# A helical minibinder against a Streptomyces nuclear transport factor 2 family protein

The starting design was a 73-residue minibinder that lay across the strands of its target, a nuclear transport factor 2 family protein from an unclassified Streptomyces.

Target sequence: MHRDRRAALDTVADAFGRAWTDGAWDAYFALYADDFVFEFPSPPLTGRWTGREAVEHRDRWRAMFEAGRLTTTGEDLRLYDGSWVVTCNHGEGVLRGKPYKGLLTSVFHRIDERGRIVEYREFLGGLTKPV

Starting design: MTKEELKKYLKEMPEQVKKDIKTFLQYMDVMPLDPRTLKLFNKYLDELKEANPELYKEVIKEYLKFLEEKKKQ

This is the structural model for those sequences.
Amino acid sequence: MHRDRRAALDTVADAFGRAWTDGAWDAYFALYADDFVFEFPSPPLTGRWTGREAVEHRDRWRAMFEAGRLTTTGEDLRLYDGSWVVTCNHGEGVLRGKPYKGLLTSVFHRIDERGRIVEYREFLGGLTKPV
Amino acid sequence: MTKEELKKYLKEMPEQVKKDIKTFLQYMDVMPLDPRTLKLFNKYLDELKEANPELYKEVIKEYLKFLEEKKKQ
Repeated sequence: MHRDRRAALDTVADAFGRAWTDGAWDAYFALYADDFVFEFPSPPLTGRWTGREAVEHRDRWRAMFEAGRLTTTGEDLRLYDGSWVVTCNHGEGVLRGKPYKGLLTSVFHRIDERGRIVEYREFLGGLTKPV
Repeated sequence: MTKEELKKYLKEMPEQVKKDIKTFLQYMDVMPLDPRTLKLFNKYLDELKEANPELYKEVIKEYLKFLEEKKKQ
């Protein structure tokens, strides 16, 4: 068992935060394993992708931040379970042409034994009720 | 945070722990219930039960009420 698992999970969560804070997306993406699951279990972005599709959807997700259609402004909570770290984050955005104020996201990262991201799961919710 | 640091936090910071749990439940409330999420939170509550059984007794009541209300949606 990796003795520094909590440190590896913090590295992932911190890199995630720097991606949307500082634009350090390449550093964050470098933490991903070659094969990973990319999943949004709930509307409006519902889907679960692996292989090439996971990379494609991760790239689309990054592009929304770079285009200013999503912003994340802070992390409210960080929880850990085994090989998972969960961050609860707040922000705002425009999704499918509709503005969302007070966007609340719960993001689940899972790592492998080497500390690489093998699963990304995100729930979009909060004050962003579909209108 | 190490396991020892978490255990110390859960025991010694009861008001912050209650605030953390309330925050997490607020996030869970605005998304569909997912069994994987519930499993993760149940493991967190197991750590709390071990570290701070009195706080666990209070929190479990709030959690069960949350689940009952969520089922009505």

The binder's second helix set F24 and Y27 against a patch around target C88, and its third placed L40 and Y44 near target V86 and L79. The connecting loop touched target S42 and F123. All structures and binding outcomes here were computed, and none was measured. Each round was made on the best design so far, the incumbent, and compared with it.

## The second and third helices

Round 1 combined K to P at position 3 with Y to R at position 27, and was predicted to be severely damaging. Binder K3 had only grazed target R6, whereas Y27 had packed on target D76, C88, N89, L104 and T105 and hydrogen-bonded to D76 and the N89 backbone. No reliable pose emerged. Losing the ring was a plausible cause, though proline could also have disturbed the first helix.

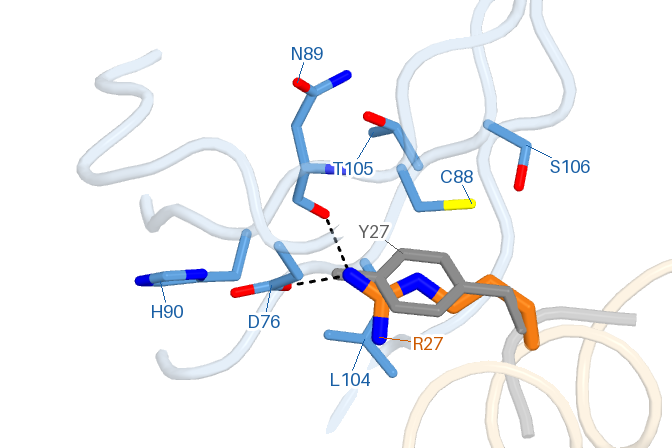
Y to R at position 27 near target D76, C88, N89 and L104, with the old side chain gray, the new one orange and target residues blue. Each close-up shows one of several predicted models, with close polar atoms joined by dashes; the description keeps to bonds found in a majority of the models.

In round 2, F to V at position 24 was expected to give a much weaker binder. The phenylalanine had covered target L77, L79 and C88, and the variant could not be placed with confidence. Valine was probably too short to fill this hydrophobic patch.

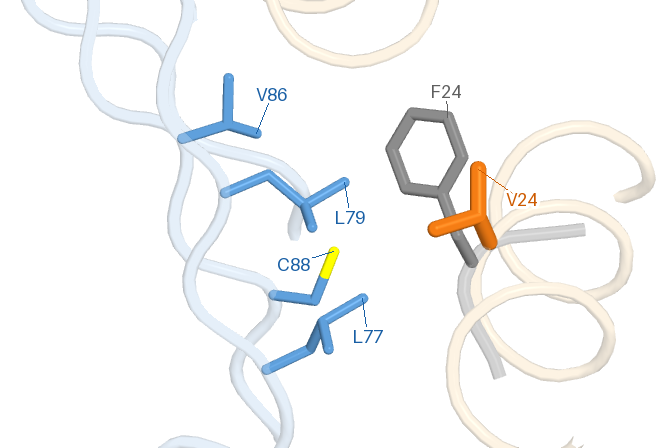
F to V at position 24, laid onto the earlier pose near target L77, L79 and C88.

E to Q at position 47, in round 3, was predicted to be advantageous and was carried forward. Neither residue touched the target consistently, although binder Y27 gained a hydrogen bond to the target H90 backbone. Removing a negative charge may have helped, but the contacts gave no direct explanation.

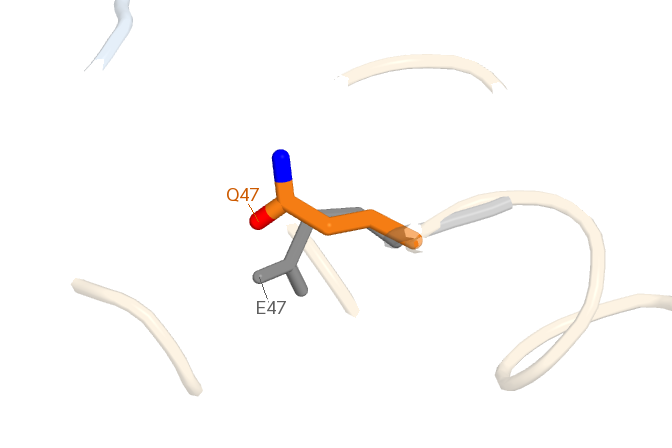
E to Q at position 47, with no target residue close enough to draw.

Round 4, L to A at position 40, was predicted to be highly damaging. Leucine had rested against target D81, V86 and F108, and alanine yielded no dependable pose. A lone methyl group presumably left this space unfilled.

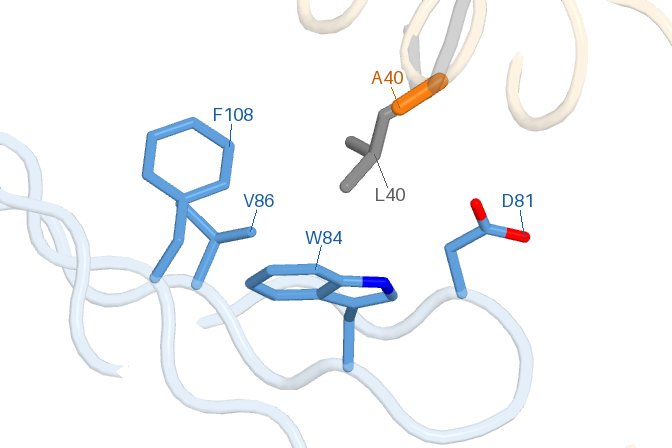
L to A at position 40, overlaid on the earlier pose near target D81, V86 and F108.

Round 5 paired L to Q at position 6 with K to N at position 43. Expected to be a stronger binder, this variant became the incumbent. Binder Q6 hydrogen-bonded to target R6, where leucine had made no lasting contact. Binder N43 still packed on target D81, with a hydrogen bond replacing the lysine's salt bridge, and the binder M1 backbone regained a hydrogen bond to target D10. Both amides suited their charged neighbours, but their contributions could not be separated.

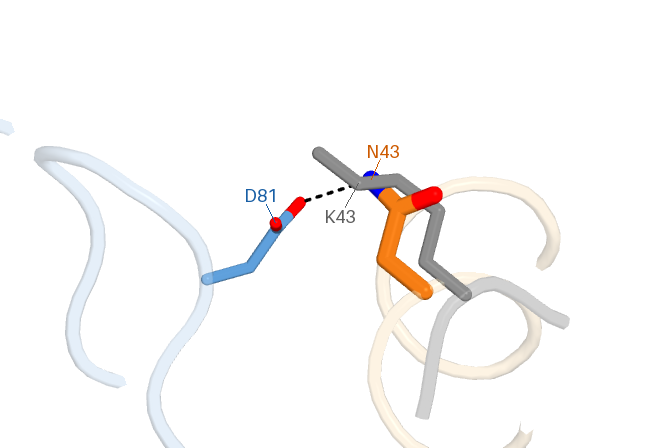
K to N at position 43 beside target D81.

## The connecting loop and its flanks

D to L at position 34 was predicted to be very damaging in round 6. Both residues packed on target F123, so the added hydrophobicity found no new partner. Binder T23 lost target L77, while binder R36 moved away from the like charge of target R48. Aspartate may have helped to start the third helix, as it often does at helix ends.

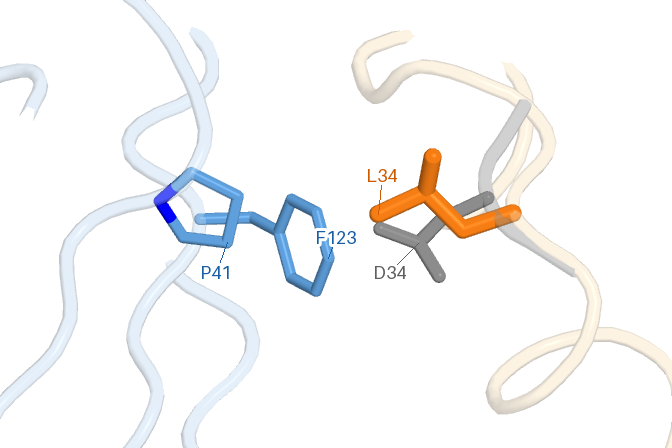
D to L at position 34 near target P41 and F123.

A far weaker binder was expected from round 7, V to W at position 30. Tryptophan kept the contacts with target L104 and G125 and exchanged K129 for G126, while binder M1 gained packing on target Y80. The indole may have been too bulky beside this target loop, though the contacts alone did not show why.

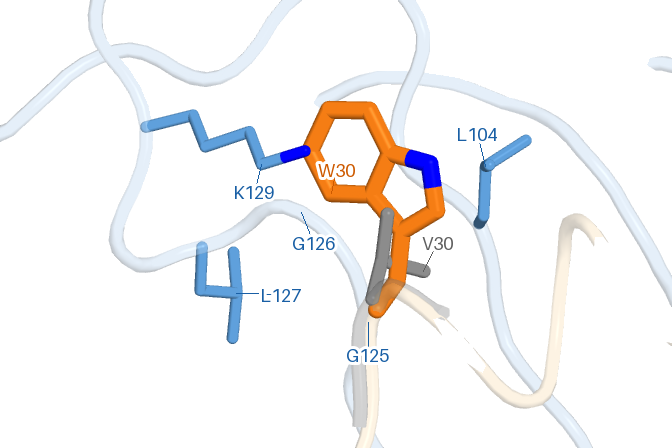
V to W at position 30 near target L104, G125, G126 and K129.

Round 8 introduced Y to F at position 27 and R to I at position 36, together predicted to be strongly damaging. Binder F27 kept the ring's packing but lost its hydrogen bonds. Binder I36 packed on target W84, F108 and R121, giving up the salt bridge to target E39 and shedding the repulsion from target R48 and R121. Elsewhere, binder T23 and M31 lost packing, and new salt bridges joined binder D34 to target R121 and binder K39 to target D81. These apparently did not compensate, and either substitution could have been responsible.

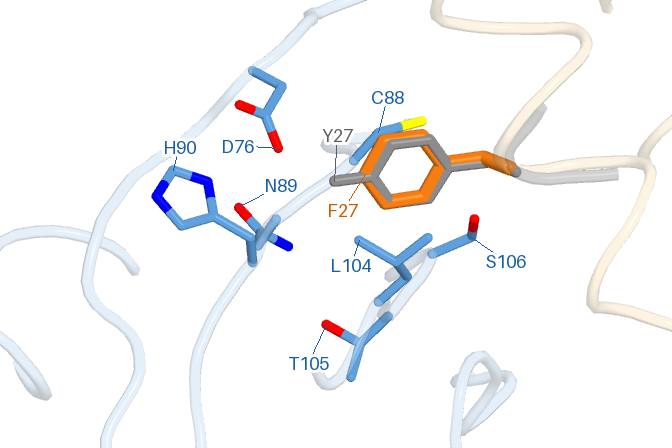
Y to F at position 27 near target D76, C88, N89 and H90.

## The N terminus and the helix faces

In round 9, M to I at position 1 was predicted to be tolerated, with essentially no change, so the incumbent stayed. The backbone hydrogen bond to target D10 survived, and the one to target Y80 gave way to packing. Binder K3 gained a backbone hydrogen bond to target D4, while binder Q6 lost its bond to target R6. The exchanges seemed to balance.

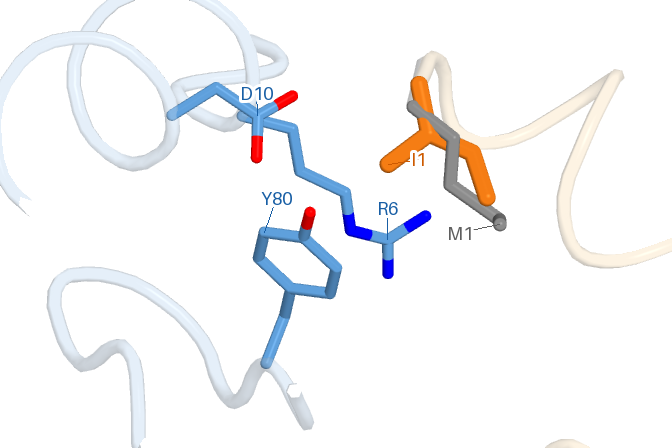
M to I at position 1 near target R6, D10 and Y80.

Round 10 joined D to A at position 20 with Y to L at position 44, and a much weaker binder was expected. Binder D20 had packed on target L77, and Y44 on target L79. With both shortened, the pose became uncertain, perhaps because these leucines were less well covered.

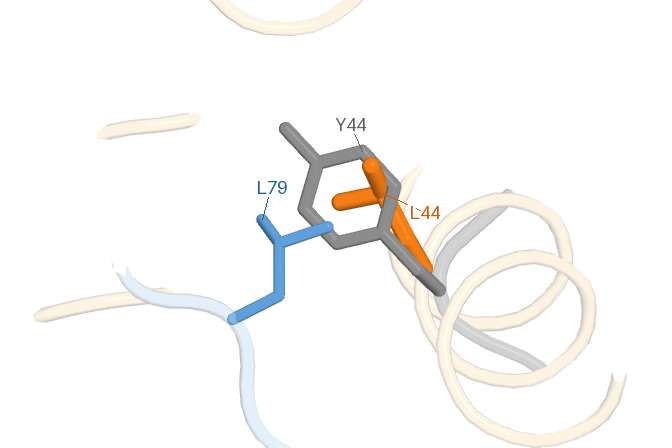
Y to L at position 44, laid onto the earlier pose beside target L79.

K to M at position 22 and D to L at position 29, in round 11, were predicted to be heavily damaging. Neither position held a stable target contact before or after. Yet the pose shifted, with binder V30 leaving target L104 and binder L40 reaching target W84. The effect was probably indirect, through making the helix surface more hydrophobic.

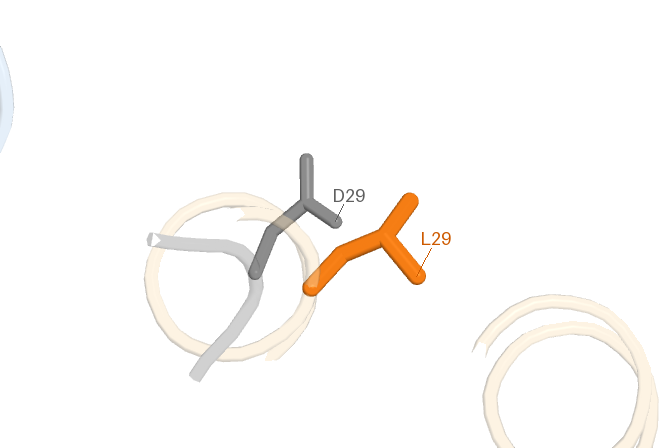
D to L at position 29, with the old binder laid onto the new pose and no target residue near enough to draw.

Round 12 made M to W at position 1 and D to W at position 34, a pair predicted to be severely damaging. Binder M1 had made backbone hydrogen bonds to target D10 and Y80, and D34 had touched target F123. No trustworthy pose remained. This fitted a need for aspartate at 34, without clearing the other tryptophan.

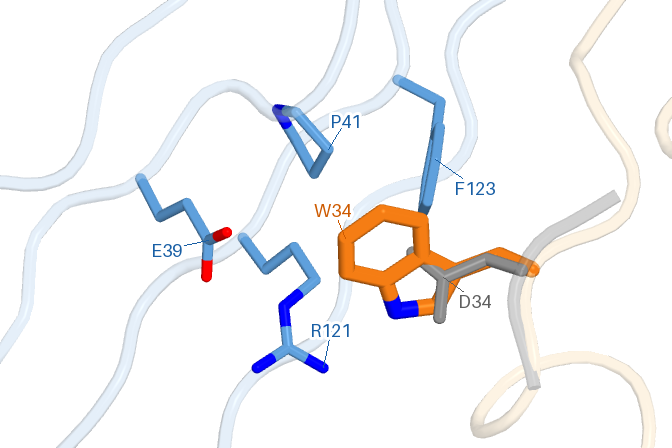
D to W at position 34 near target E39, P41, R121 and F123.

For round 13, Q to L at position 26, the expectation was a far weaker binder. Leucine packed on target L104, where glutamine had had no regular partner. That seemingly favorable contact left the outcome unexplained.

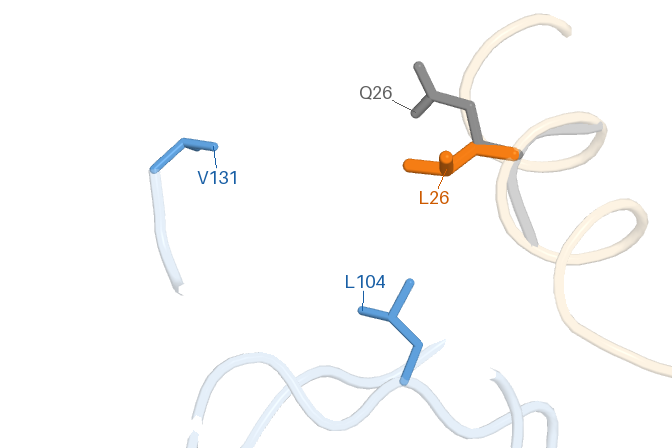
Q to L at position 26 near target L104 and V131.

## The third helix and the central strands

Round 14 combined Q to H at position 6 with L to Y at position 40 and was predicted to be highly damaging. Binder Q6 had hydrogen-bonded to target R6, and L40 had packed on target D81, V86 and F108. The variant had no convincing pose, possibly because tyrosine crowded the leucine's site, though histidine may have contributed.

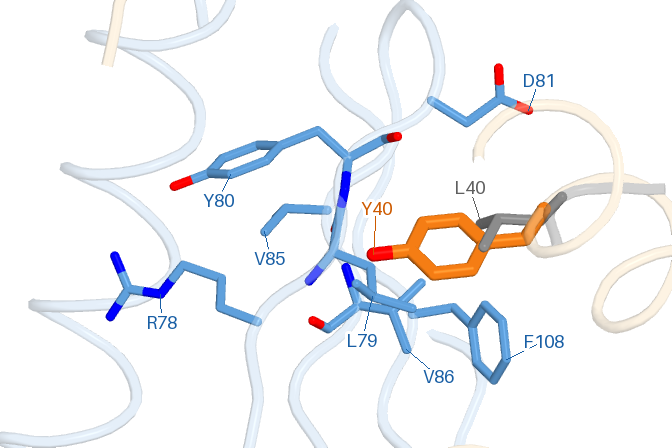
L to Y at position 40, overlaid on the earlier pose near target L79, D81, V86 and F108.

T to W at position 37 was expected to make a much weaker binder in round 15. Tryptophan extended the threonine's contact with target F108 to C88 and S106, and binder Q26 and M31 gained packing around target L104. However, binder F24 lost target C88 and binder N43 stopped packing on target D81, suggesting that the indole displaced its neighbours.

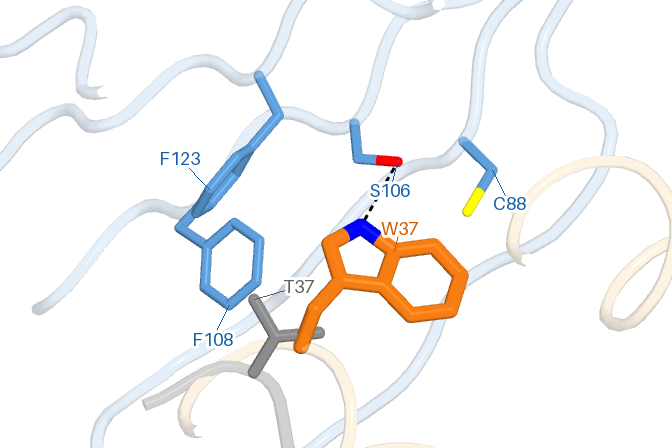
T to W at position 37 near target C88, S106, F108 and F123.

Round 16, Y to W at position 44, was predicted to be advantageous and supplied the new incumbent. Tryptophan still packed on target L79, while binder L40 gained target W84 and binder K3 packed on target R6. The broader ring probably covered the leucine better and helped seat the helix.

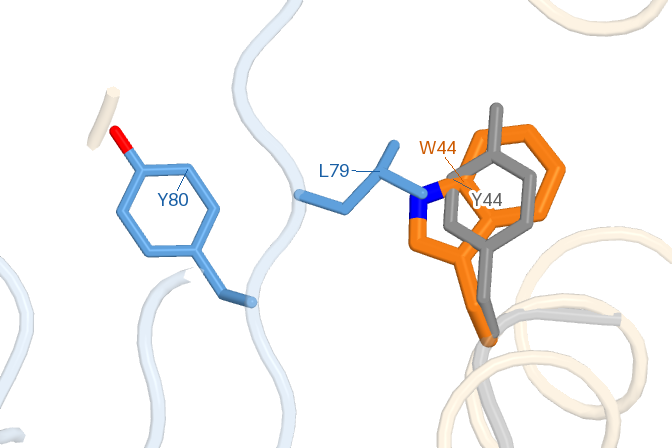
Y to W at position 44 near target L79 and Y80.

In round 17, L to Y at position 40, now alone, was predicted to be strongly damaging. Tyrosine kept the leucine's partners, added target L79 and Y80, and hydrogen-bonded to the backbone of target L79, Y80, D81 and V86. Binder M1 and Q47 gained contacts too, but binder P32 lost target F123 and the M1 backbone lost its bond to target R6. Alongside the alanine result, this suggested a site sized for leucine.

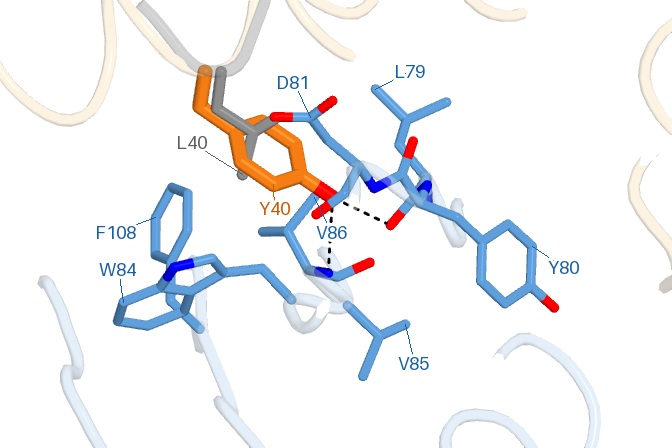
L to Y at position 40 near target L79, Y80, D81 and V86.

Round 18 brought Y to K at position 27 and M to F at position 31, giving an expected much weaker binder. Binder Y27 had supplied packing and hydrogen bonds around target N89, and M31 had lain on target S106 and F123. The pose could not be settled. Every replacement of Y27 had fared poorly, though always with another substitution present.

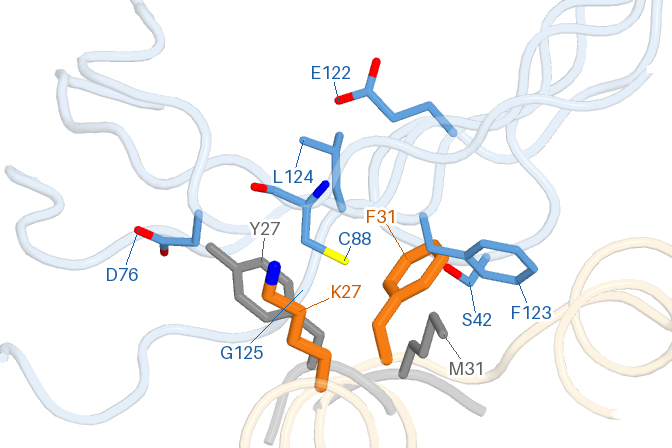
Y to K at position 27 and M to F at position 31, laid onto the earlier pose near target D76, C88 and F123.

## What the target wants

The best design came from round 16, carrying Q6, N43, W44 and Q47. It had a confidently modelled interface and was expected to be a far stronger binder than the start.

Final design: MTKEEQKKYLKEMPEQVKKDIKTFLQYMDVMPLDPRTLKLFNNWLDQLKEANPELYKEVIKEYLKFLEEKKKQ

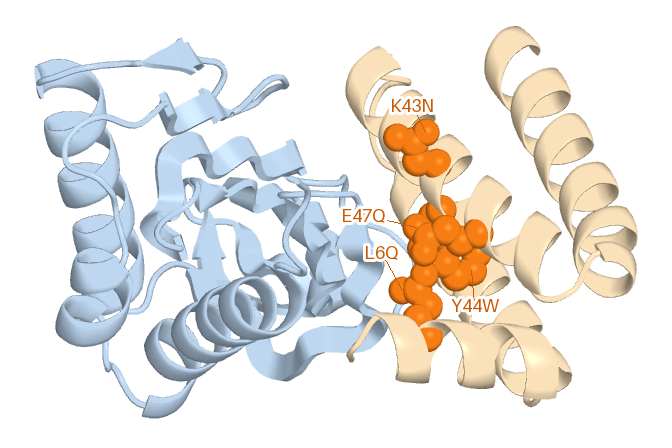
The final complex, with the target pale blue, the binder pale orange and side chains that differ from the start as orange spheres.

The predictions favored a closely fitted hydrophobic core: binder F24 over target L77, L79 and C88, binder L40 against target W84, V86 and F108, and binder W44 on target L79, which binder F41 also touched. Less directly, they supported tyrosine at 27, with a ring for packing and a hydroxyl for hydrogen bonding near target D76. At the edges they favored neutral amides, at 47 alone and at 6 and 43 as a pair facing target R6 and D81.

They argued against shrinking binder positions 24 or 40, placing large aromatics at 30, 37 or 40, and making 26, 34 or the pair 22 and 29 hydrophobic. Extra contacts often accompanied weaker predicted binding, so fit appeared to matter more than added bulk.